Shaping a nanobody against a thioredoxin family protein

The surface this binder covers lies near the target's C-terminus, where a strand leads through a loop into a helix. The target is a thioredoxin family protein, or possibly one domain of it, from an uncultured Granulicatella species. All structures and outcomes here come from computation, not from measured binding.

Target sequence: MMSIINPRIYVSNDNTLVYRSSEYVQATRHFVQLDNSTIQNEMDTQKKQIRFVYVGRETCPYCREFAPKLRKAARSINATIYYIDTENKTDELAKFAEQYHIDSIPTLLVFKDGQLQETLSNSSDISLNDLKEFLKNHK

Starting nanobody: EVQLVESGGGVVQPGGSLRLSCVASRITSHLYLMAWYRQTPGNQRDWLATIQLNFFPTYADSVKGRFTVSRDNAKNTVYLQMNSLRPEDTALYYCRDAIRDYWGQGTLVTVSS

Folding the sequences together gives this model.
Amino acid sequence: MMSIINPRIYVSNDNTLVYRSSEYVQATRHFVQLDNSTIQNEMDTQKKQIRFVYVGRETCPYCREFAPKLRKAARSINATIYYIDTENKTDELAKFAEQYHIDSIPTLLVFKDGQLQETLSNSSDISLNDLKEFLKNHK
Amino acid sequence: EVQLVESGGGVVQPGGSLRLSCVASRITSHLYLMAWYRQTPGNQRDWLATIQLNFFPTYADSVKGRFTVSRDNAKNTVYLQMNSLRPEDTALYYCRDAIRDYWGQGTLVTVSS
Repeated sequence: MMSIINPRIYVSNDNTLVYRSSEYVQATRHFVQLDNSTIQNEMDTQKKQIRFVYVGRETCPYCREFAPKLRKAARSINATIYYIDTENKTDELAKFAEQYHIDSIPTLLVFKDGQLQETLSNSSDISLNDLKEFLKNHK
Repeated sequence: EVQLVESGGGVVQPGGSLRLSCVASRITSHLYLMAWYRQTPGNQRDWLATIQLNFFPTYADSVKGRFTVSRDNAKNTVYLQMNSLRPEDTALYYCRDAIRDYWGQGTLVTVSS
């Protein structure tokens, strides 16, 4: 409750302002965040590298369940996760969501050479082991 | 190891319909995420549709509105209803356990007059 204006700031026991990151931010800071104003250009120029694209936002309860699990799974198999933060609304984000039929979050898209190979949507309840296997077999 | 067997392929006229089935056996865990793909000679397998254990479906643009994926969890069977078929839908159609990367042998669909 203390950080309604900014939930990552707390007053410590000695009255010092302290920044604390949420579990979501702790997970997603390890992802490679795409620039929402230039998504398609980033996808085109990095099509050899971009395999997994996570689409979500911190304010979504299902994303708060999914993203830490995704980070744990990705770390275990050394997979790189690219990240589109839907809090940063742009026309380019809207076009991307329409193109790939992203109707819900969290969504994990799998690309190979710029071509969509698989979509995992509405999946916050997936087990860690299944998510590890999914990443491993699409890496 | 999961075994997947597709069936229901055949020859159909343009505008026709077919229903494909994929029966899974040797199951040791839930089939959380099942998918349909198709392949023409010399090309990569193209993703068509995915369906989750809770029945949530997703579709590629190329088939949205014409194809419907469904599943019967009691029978460990996934279906692909294909309507308004076109000659370009001619392909070998595969079922996949998208979590564990198991594939069936495929069923051939030919759309021609």

Numbering is sequential along each chain, with no antibody scheme. Every substitution is in the binder, which ends at residue 113, and all higher numbers belong to the target. Each step is compared with the parent sequence, the best design up to that point.

Step 1. Glutamine 52 changes to asparagine, proline 57 to valine and threonine 58 to arginine, all in CDR2. Gln52 hydrogen-bonds to the target's Ser121 backbone, while the other two make no lasting contact. The combination is predicted to enhance affinity greatly and becomes the parent sequence. Asn52 bonds to the Asn122 backbone instead, Arg58 rests against Thr119, and Val57 stays off the target. A shorter amide and a longer reach at 58 may suit the strand and loop, but the credit cannot be divided.

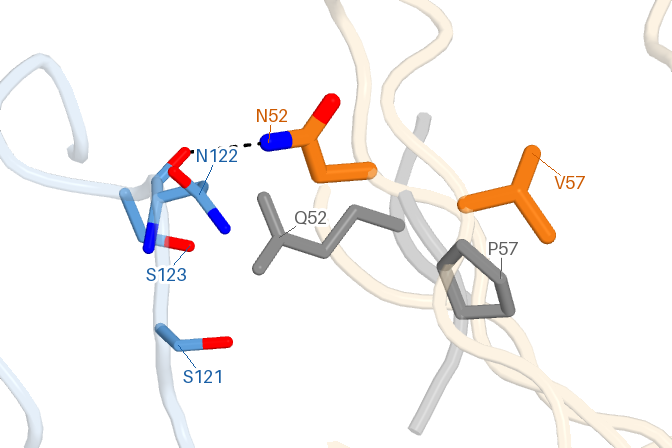
Glutamine 52 to asparagine and proline 57 to valine near Ser121, Asn122 and Ser123, with old side chains gray, new ones orange and target residues blue. The close-ups each come from a single predicted structure, whose polar contacts are dashed; the text follows the consensus of the predictions, so the two can differ.

Step 2. Alanine 98 in CDR3, which grazes the target's Glu118, Phe134 and His138, changes to glycine. The variant is predicted to engage the target more strongly than its parent and is carried forward. Gly98 only brushes Phe134 and His138, so new contacts do not explain the gain. Losing the methyl group may relieve crowding or free the backbone.

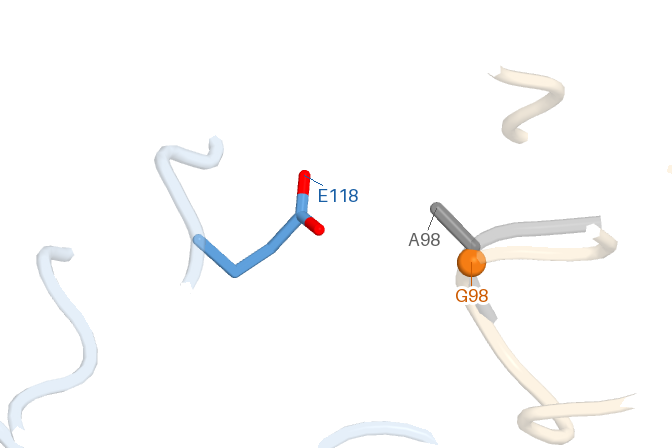
Alanine 98 to glycine beside Glu118.

Step 3. Tyrosine 32 changes to proline, arginine 58 to asparagine and aspartate 101 to leucine. Tyr32, in CDR1, lies against Ser123, Asp125 and Ile126 and hydrogen-bonds to Asp125; Arg58 meets Thr119, and Asp101 grazes Asn137. With these substitutions the modelled complex weakens, and the parent stays. Pro32 touches Ile126 and Asp130, Asn58 skims Ser121, and Leu101 meets Asn137 and His138. These and other gains, including Leu33 against Phe134, apparently fail to repay the lost contacts of tyrosine and arginine.

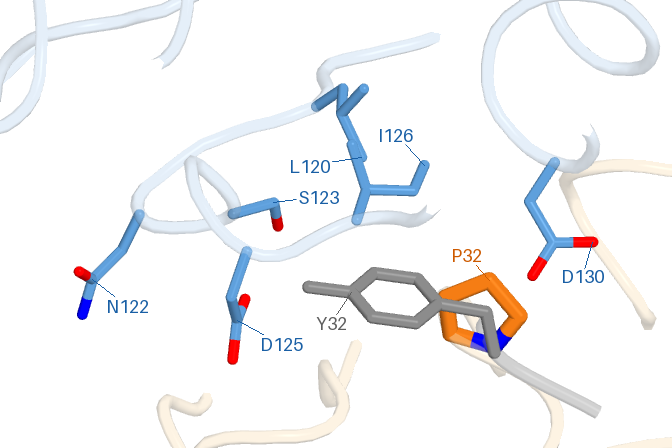
Tyrosine 32 to proline near Ser123, Asp125, Ile126 and Asp130.

Step 4. Asparagine 54 changes to tyrosine, phenylalanine 56 to glutamine and arginine 100 to proline. Asn54 hydrogen-bonds to Asp125, Phe56 leans on Asn122, and Arg100 forms a salt bridge with Asp130. The set is predicted to reduce affinity sharply and is dropped. No reliable binding arrangement emerges. Proline cannot keep the salt bridge and tyrosine may crowd the target loop, though neither is tested alone.

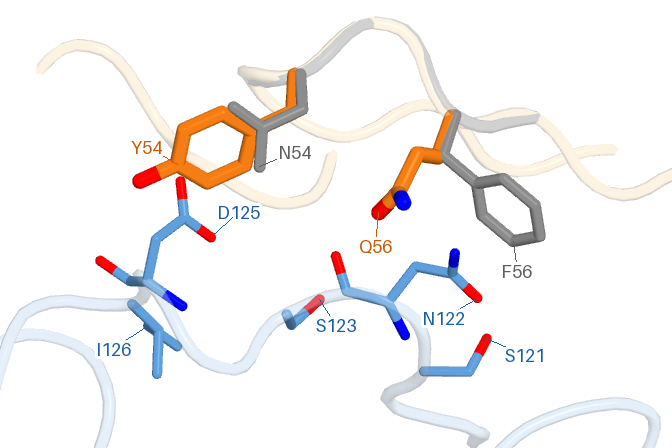
Asparagine 54 to tyrosine and phenylalanine 56 to glutamine, overlaid on the parent's pose near Asn122 and Asp125.

Step 5. Phenylalanine 56 changes to tryptophan and isoleucine 99 to arginine. Phe56 covers Asn122, while Ile99 sits against Asp130, Glu133 and Phe134 of the target helix, its backbone bonded to Asn137. The variant is expected to bind far less strongly than the parent, which stands. Its placement is uncertain. Despite the nearby acids, arginine may fit poorly where a compact nonpolar group sits, and the larger tryptophan could also contribute.

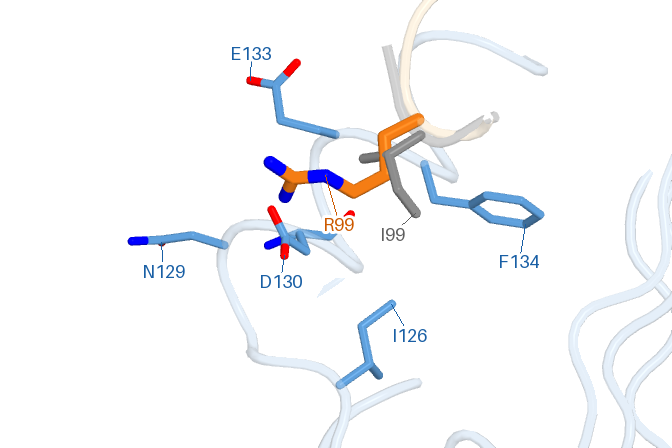
Isoleucine 99 to arginine, overlaid on the parent's pose near Asp130, Glu133 and Phe134.

Step 6. Tyrosine 32 changes to valine, asparagine 54 to arginine and isoleucine 99 to histidine. The first two original residues bond to Asp125, and the third lies along the helix. The predicted complex weakens severely, so the variant is discarded. It has no dependable pose, perhaps because its hold on the loop and on the helix is disturbed at once.

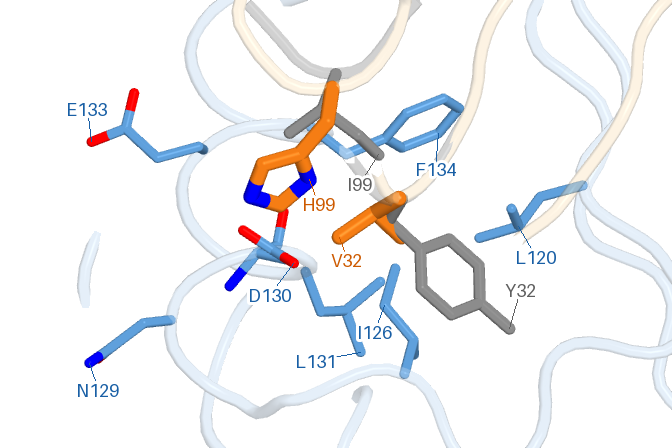
Isoleucine 99 to histidine and tyrosine 32 to valine, overlaid on the parent's pose near Ile126, Asp130 and Phe134.

Step 7. Phenylalanine 56, whose ring rests on Asn122, changes to serine. This is predicted to be a strongly affinity-reducing substitution, and the parent is kept. Ser56 hardly reaches Asn122. In this sequence, the small side chain seems to give up the ring's contact without supplying a replacement.

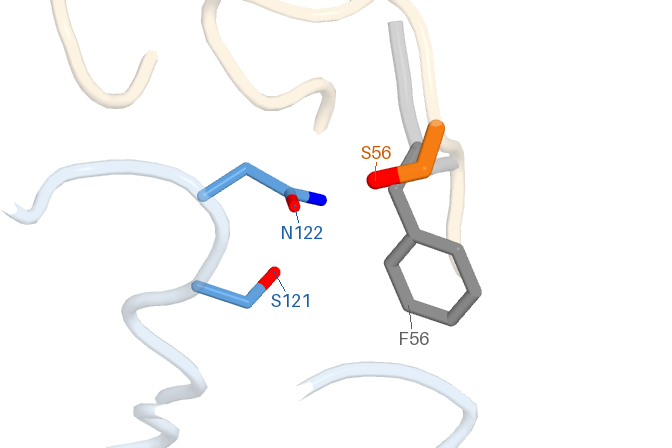
Phenylalanine 56 to serine near Ser121 and Asn122, with the old binder overlaid on the new pose.

Step 8. Tyrosine 32 changes to phenylalanine, arginine 58 to asparagine and glycine 98 to proline. Tyr32 bonds to Asp125, Arg58 contacts Thr119, and Gly98 lightly meets Phe134 and His138. The variant is computed to engage less strongly than the parent and is set aside. Phe32 keeps the ring contacts but lacks the hydrogen bond, while Asn58 touches Thr119 and bonds to Ser121. Pro98 presses on Glu118, the binder's Tyr37 and Trp47 bond to that glutamate, and Ile99 loses Glu133. The missing hydroxyl or a stiffer CDR3 may outweigh the added bonds.

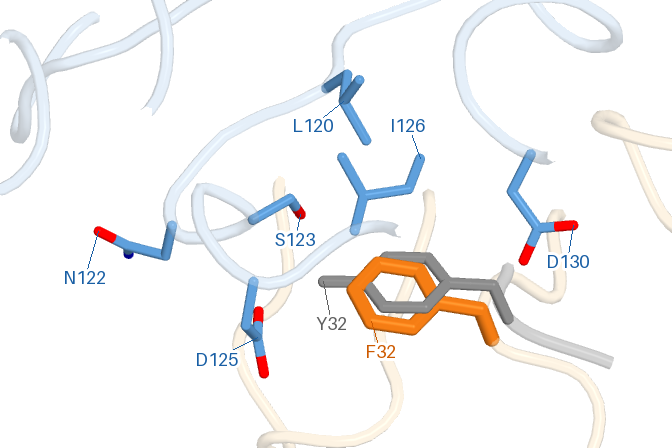
Tyrosine 32 to phenylalanine near Ser123, Asp125 and Ile126.

Step 9. Isoleucine 99, in contact with Asp130, Glu133 and Phe134, changes to valine. Owing to this substitution, the modelled complex weakens greatly, and isoleucine stays. Val99 keeps Glu133, Phe134 and the backbone bond to Asn137 but no longer reaches Asp130, although Arg100 gains contact with Glu133. So large a cost for one carbon suggests that this site needs a closely matched shape.

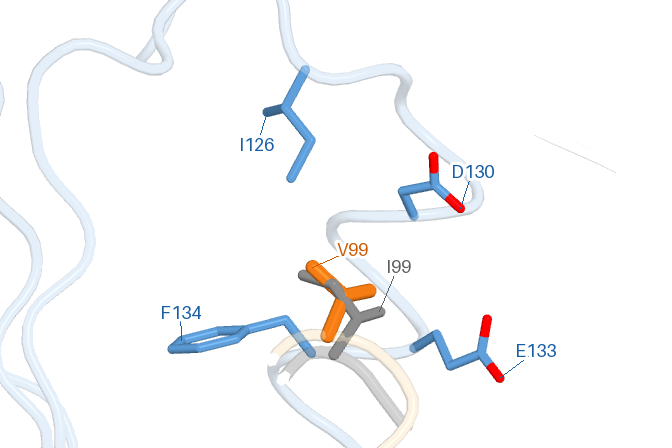
Isoleucine 99 to valine beside Ile126, Asp130, Glu133 and Phe134.

Step 10. Tyrosine 32 changes to glutamine, glycine 98 to glutamate and aspartate 101 to threonine. Tyr32 covers the target loop, while Gly98 and Asp101 only skim the helix. Together they are predicted to lower affinity steeply and are not retained. The binder cannot be placed with confidence. Plausibly the lost ring matters, as may a bulky acid introduced near the target's Glu118.

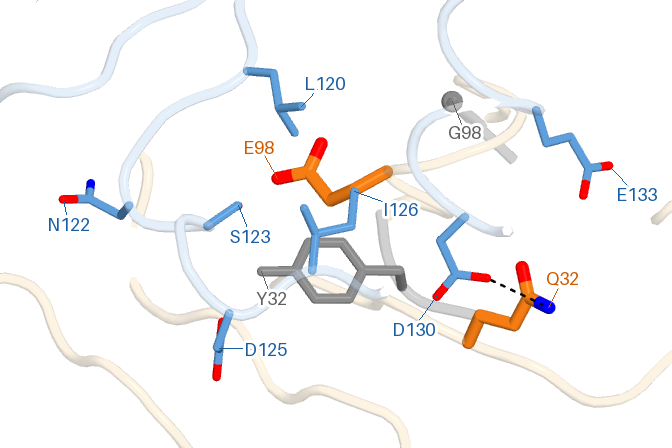
Tyrosine 32 to glutamine and glycine 98 to glutamate near Asp125, Ile126, Asp130 and Glu133.

Step 11. Tyrosine 32 changes to leucine and leucine 33 to alanine. Tyr32 spans Ser123, Asp125 and Ile126, and Leu33 nestles against the target's Leu120. The variant is expected to bind much more weakly than the parent, which remains. No trustworthy pose results. Shrinking both side chains probably leaves Leu120 and Ile126 poorly covered and removes a bond to Asp125.

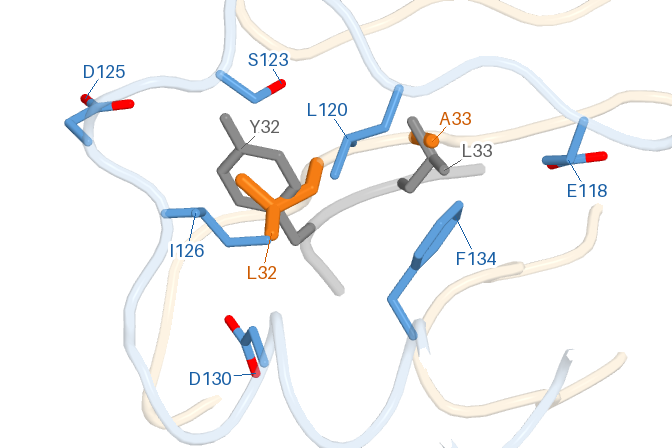
Tyrosine 32 to leucine and leucine 33 to alanine near Leu120, Asp125 and Ile126.

Step 12. Tyrosine 32 and asparagine 54 both change to phenylalanine, and isoleucine 99 to leucine. Tyr32 and Asn54 share Asp125 as a bonding partner, and Ile99 fits against the helix. The computed complex weakens drastically, leaving the parent in place. The variant's position is unresolved. Neither phenylalanine side chain can hydrogen-bond to Asp125, and leucine's different branching may spoil the fit at 99.

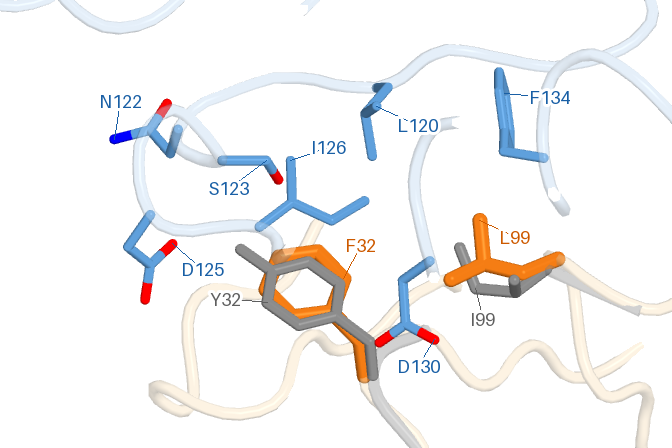
Tyrosine 32 to phenylalanine and isoleucine 99 to leucine, overlaid on the parent's pose near Asp125, Ile126 and Phe134.

Step 13. Tyrosine 32 changes to aspartate and leucine 33 to glutamate. The original pair covers Leu120, Ser123, Asp125 and Ile126. This is predicted to be a heavily affinity-reducing change, and it is dropped. No credible arrangement is found. The acids replace nonpolar surface and are probably repelled by the target's Glu118, Asp125 and Asp130.

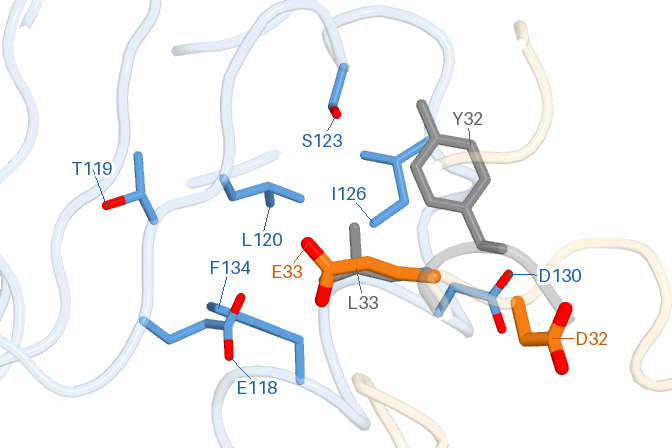
Tyrosine 32 to aspartate and leucine 33 to glutamate, overlaid on the parent's pose near Glu118, Leu120, Ile126 and Asp130.

Step 14. Leucine 31 changes to proline and phenylalanine 56 to serine. Leu31, in CDR1, has no persistent target contact, and Phe56 lies on Asn122. The variant is predicted to engage more strongly than its parent and replaces it. Ser56 now sits against Asn122 and hydrogen-bonds to it. Asn52 adds a bond to the Ser121 backbone, while Asn54 adds one to the Asn122 backbone and settles against Asp125. Only Pro31 separates this variant from step 7, yet it makes no steady contact. It may act indirectly, shaping CDR1 so that CDR2 seats better, but it is never tested without Ser56.

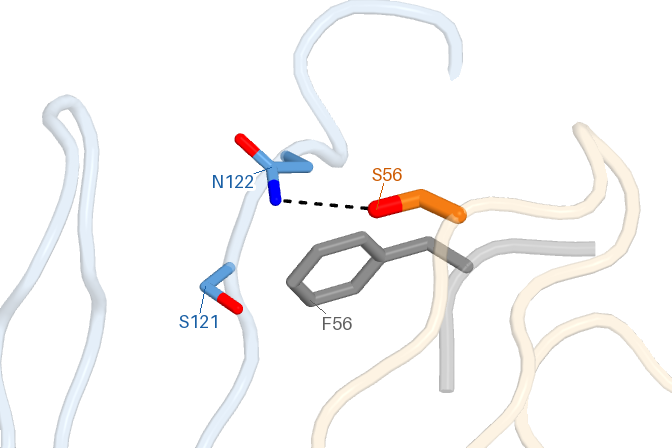
Phenylalanine 56 to serine beside Ser121 and Asn122.

Step 15. Tyrosine 32 and asparagine 54 change to phenylalanine, and serine 56 to lysine. Tyr32 bonds to Asp125, Ser56 to Asn122, and Asn54 to both. With these substitutions the predicted complex weakens greatly, and the parent stands. The pose becomes unreliable, probably because much of the hydrogen bonding to the target loop is removed together.

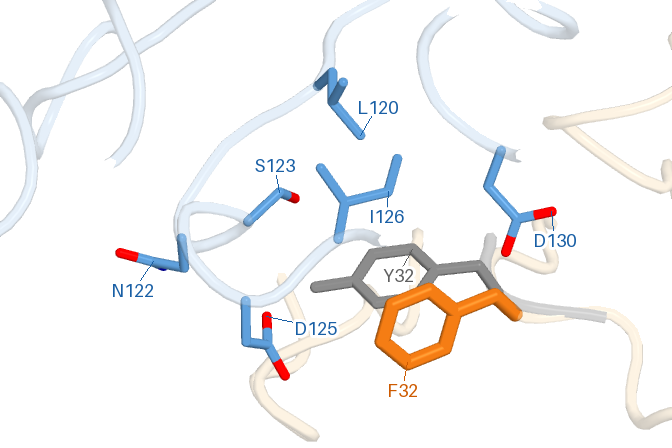
Tyrosine 32 to phenylalanine, overlaid on the parent's pose near Asn122, Ser123 and Asp125.

The best design is that of step 14, carrying Pro31, Asn52, Ser56, Val57, Arg58 and Gly98. It is predicted to bind far better than the starting nanobody, with a confidently modelled interface.

Final nanobody: EVQLVESGGGVVQPGGSLRLSCVASRITSHPYLMAWYRQTPGNQRDWLATINLNFSVRYADSVKGRFTVSRDNAKNTVYLQMNSLRPEDTALYYCRDGIRDYWGQGTLVTVSS

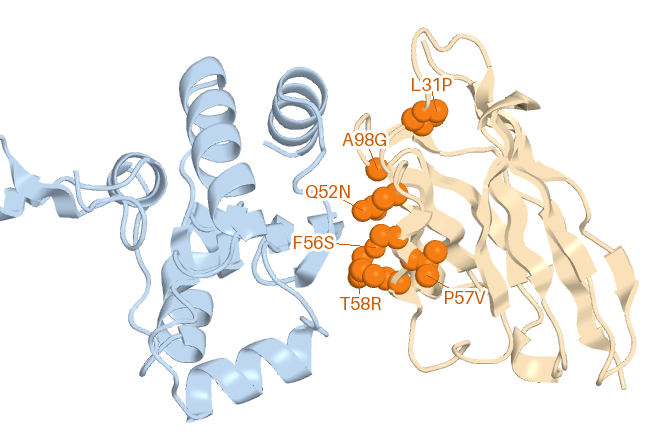
The whole final complex, with the target pale blue, the binder pale orange and side chains that differ from the start as orange spheres.

Along the target's strand and loop, the predictions favor small polar side chains in CDR2: Asn52, Asn54 and, when Pro31 accompanies it, Ser56. Between them they hydrogen-bond to Ser121, Asn122, Ser123 and Asp125, while Arg58 reaches Thr119. In CDR1, Tyr32 offers a ring to Ile126 and a hydroxyl to Asp125, and nonpolar Leu33 covers Leu120.

At the helix, the predictions favor isoleucine at binder position 99 and glycine at 98, whose backbone bonds to His138 in the final model. Arg96 and Arg100 pair with the target's Glu118 and Asp130. The predictions argue most directly against shortening Ile99 or using Ser56 without Pro31. From combined substitutions only, they also disfavor replacing Tyr32, enlarging Asn54, shrinking Leu33 and bringing acids to this already acidic surface.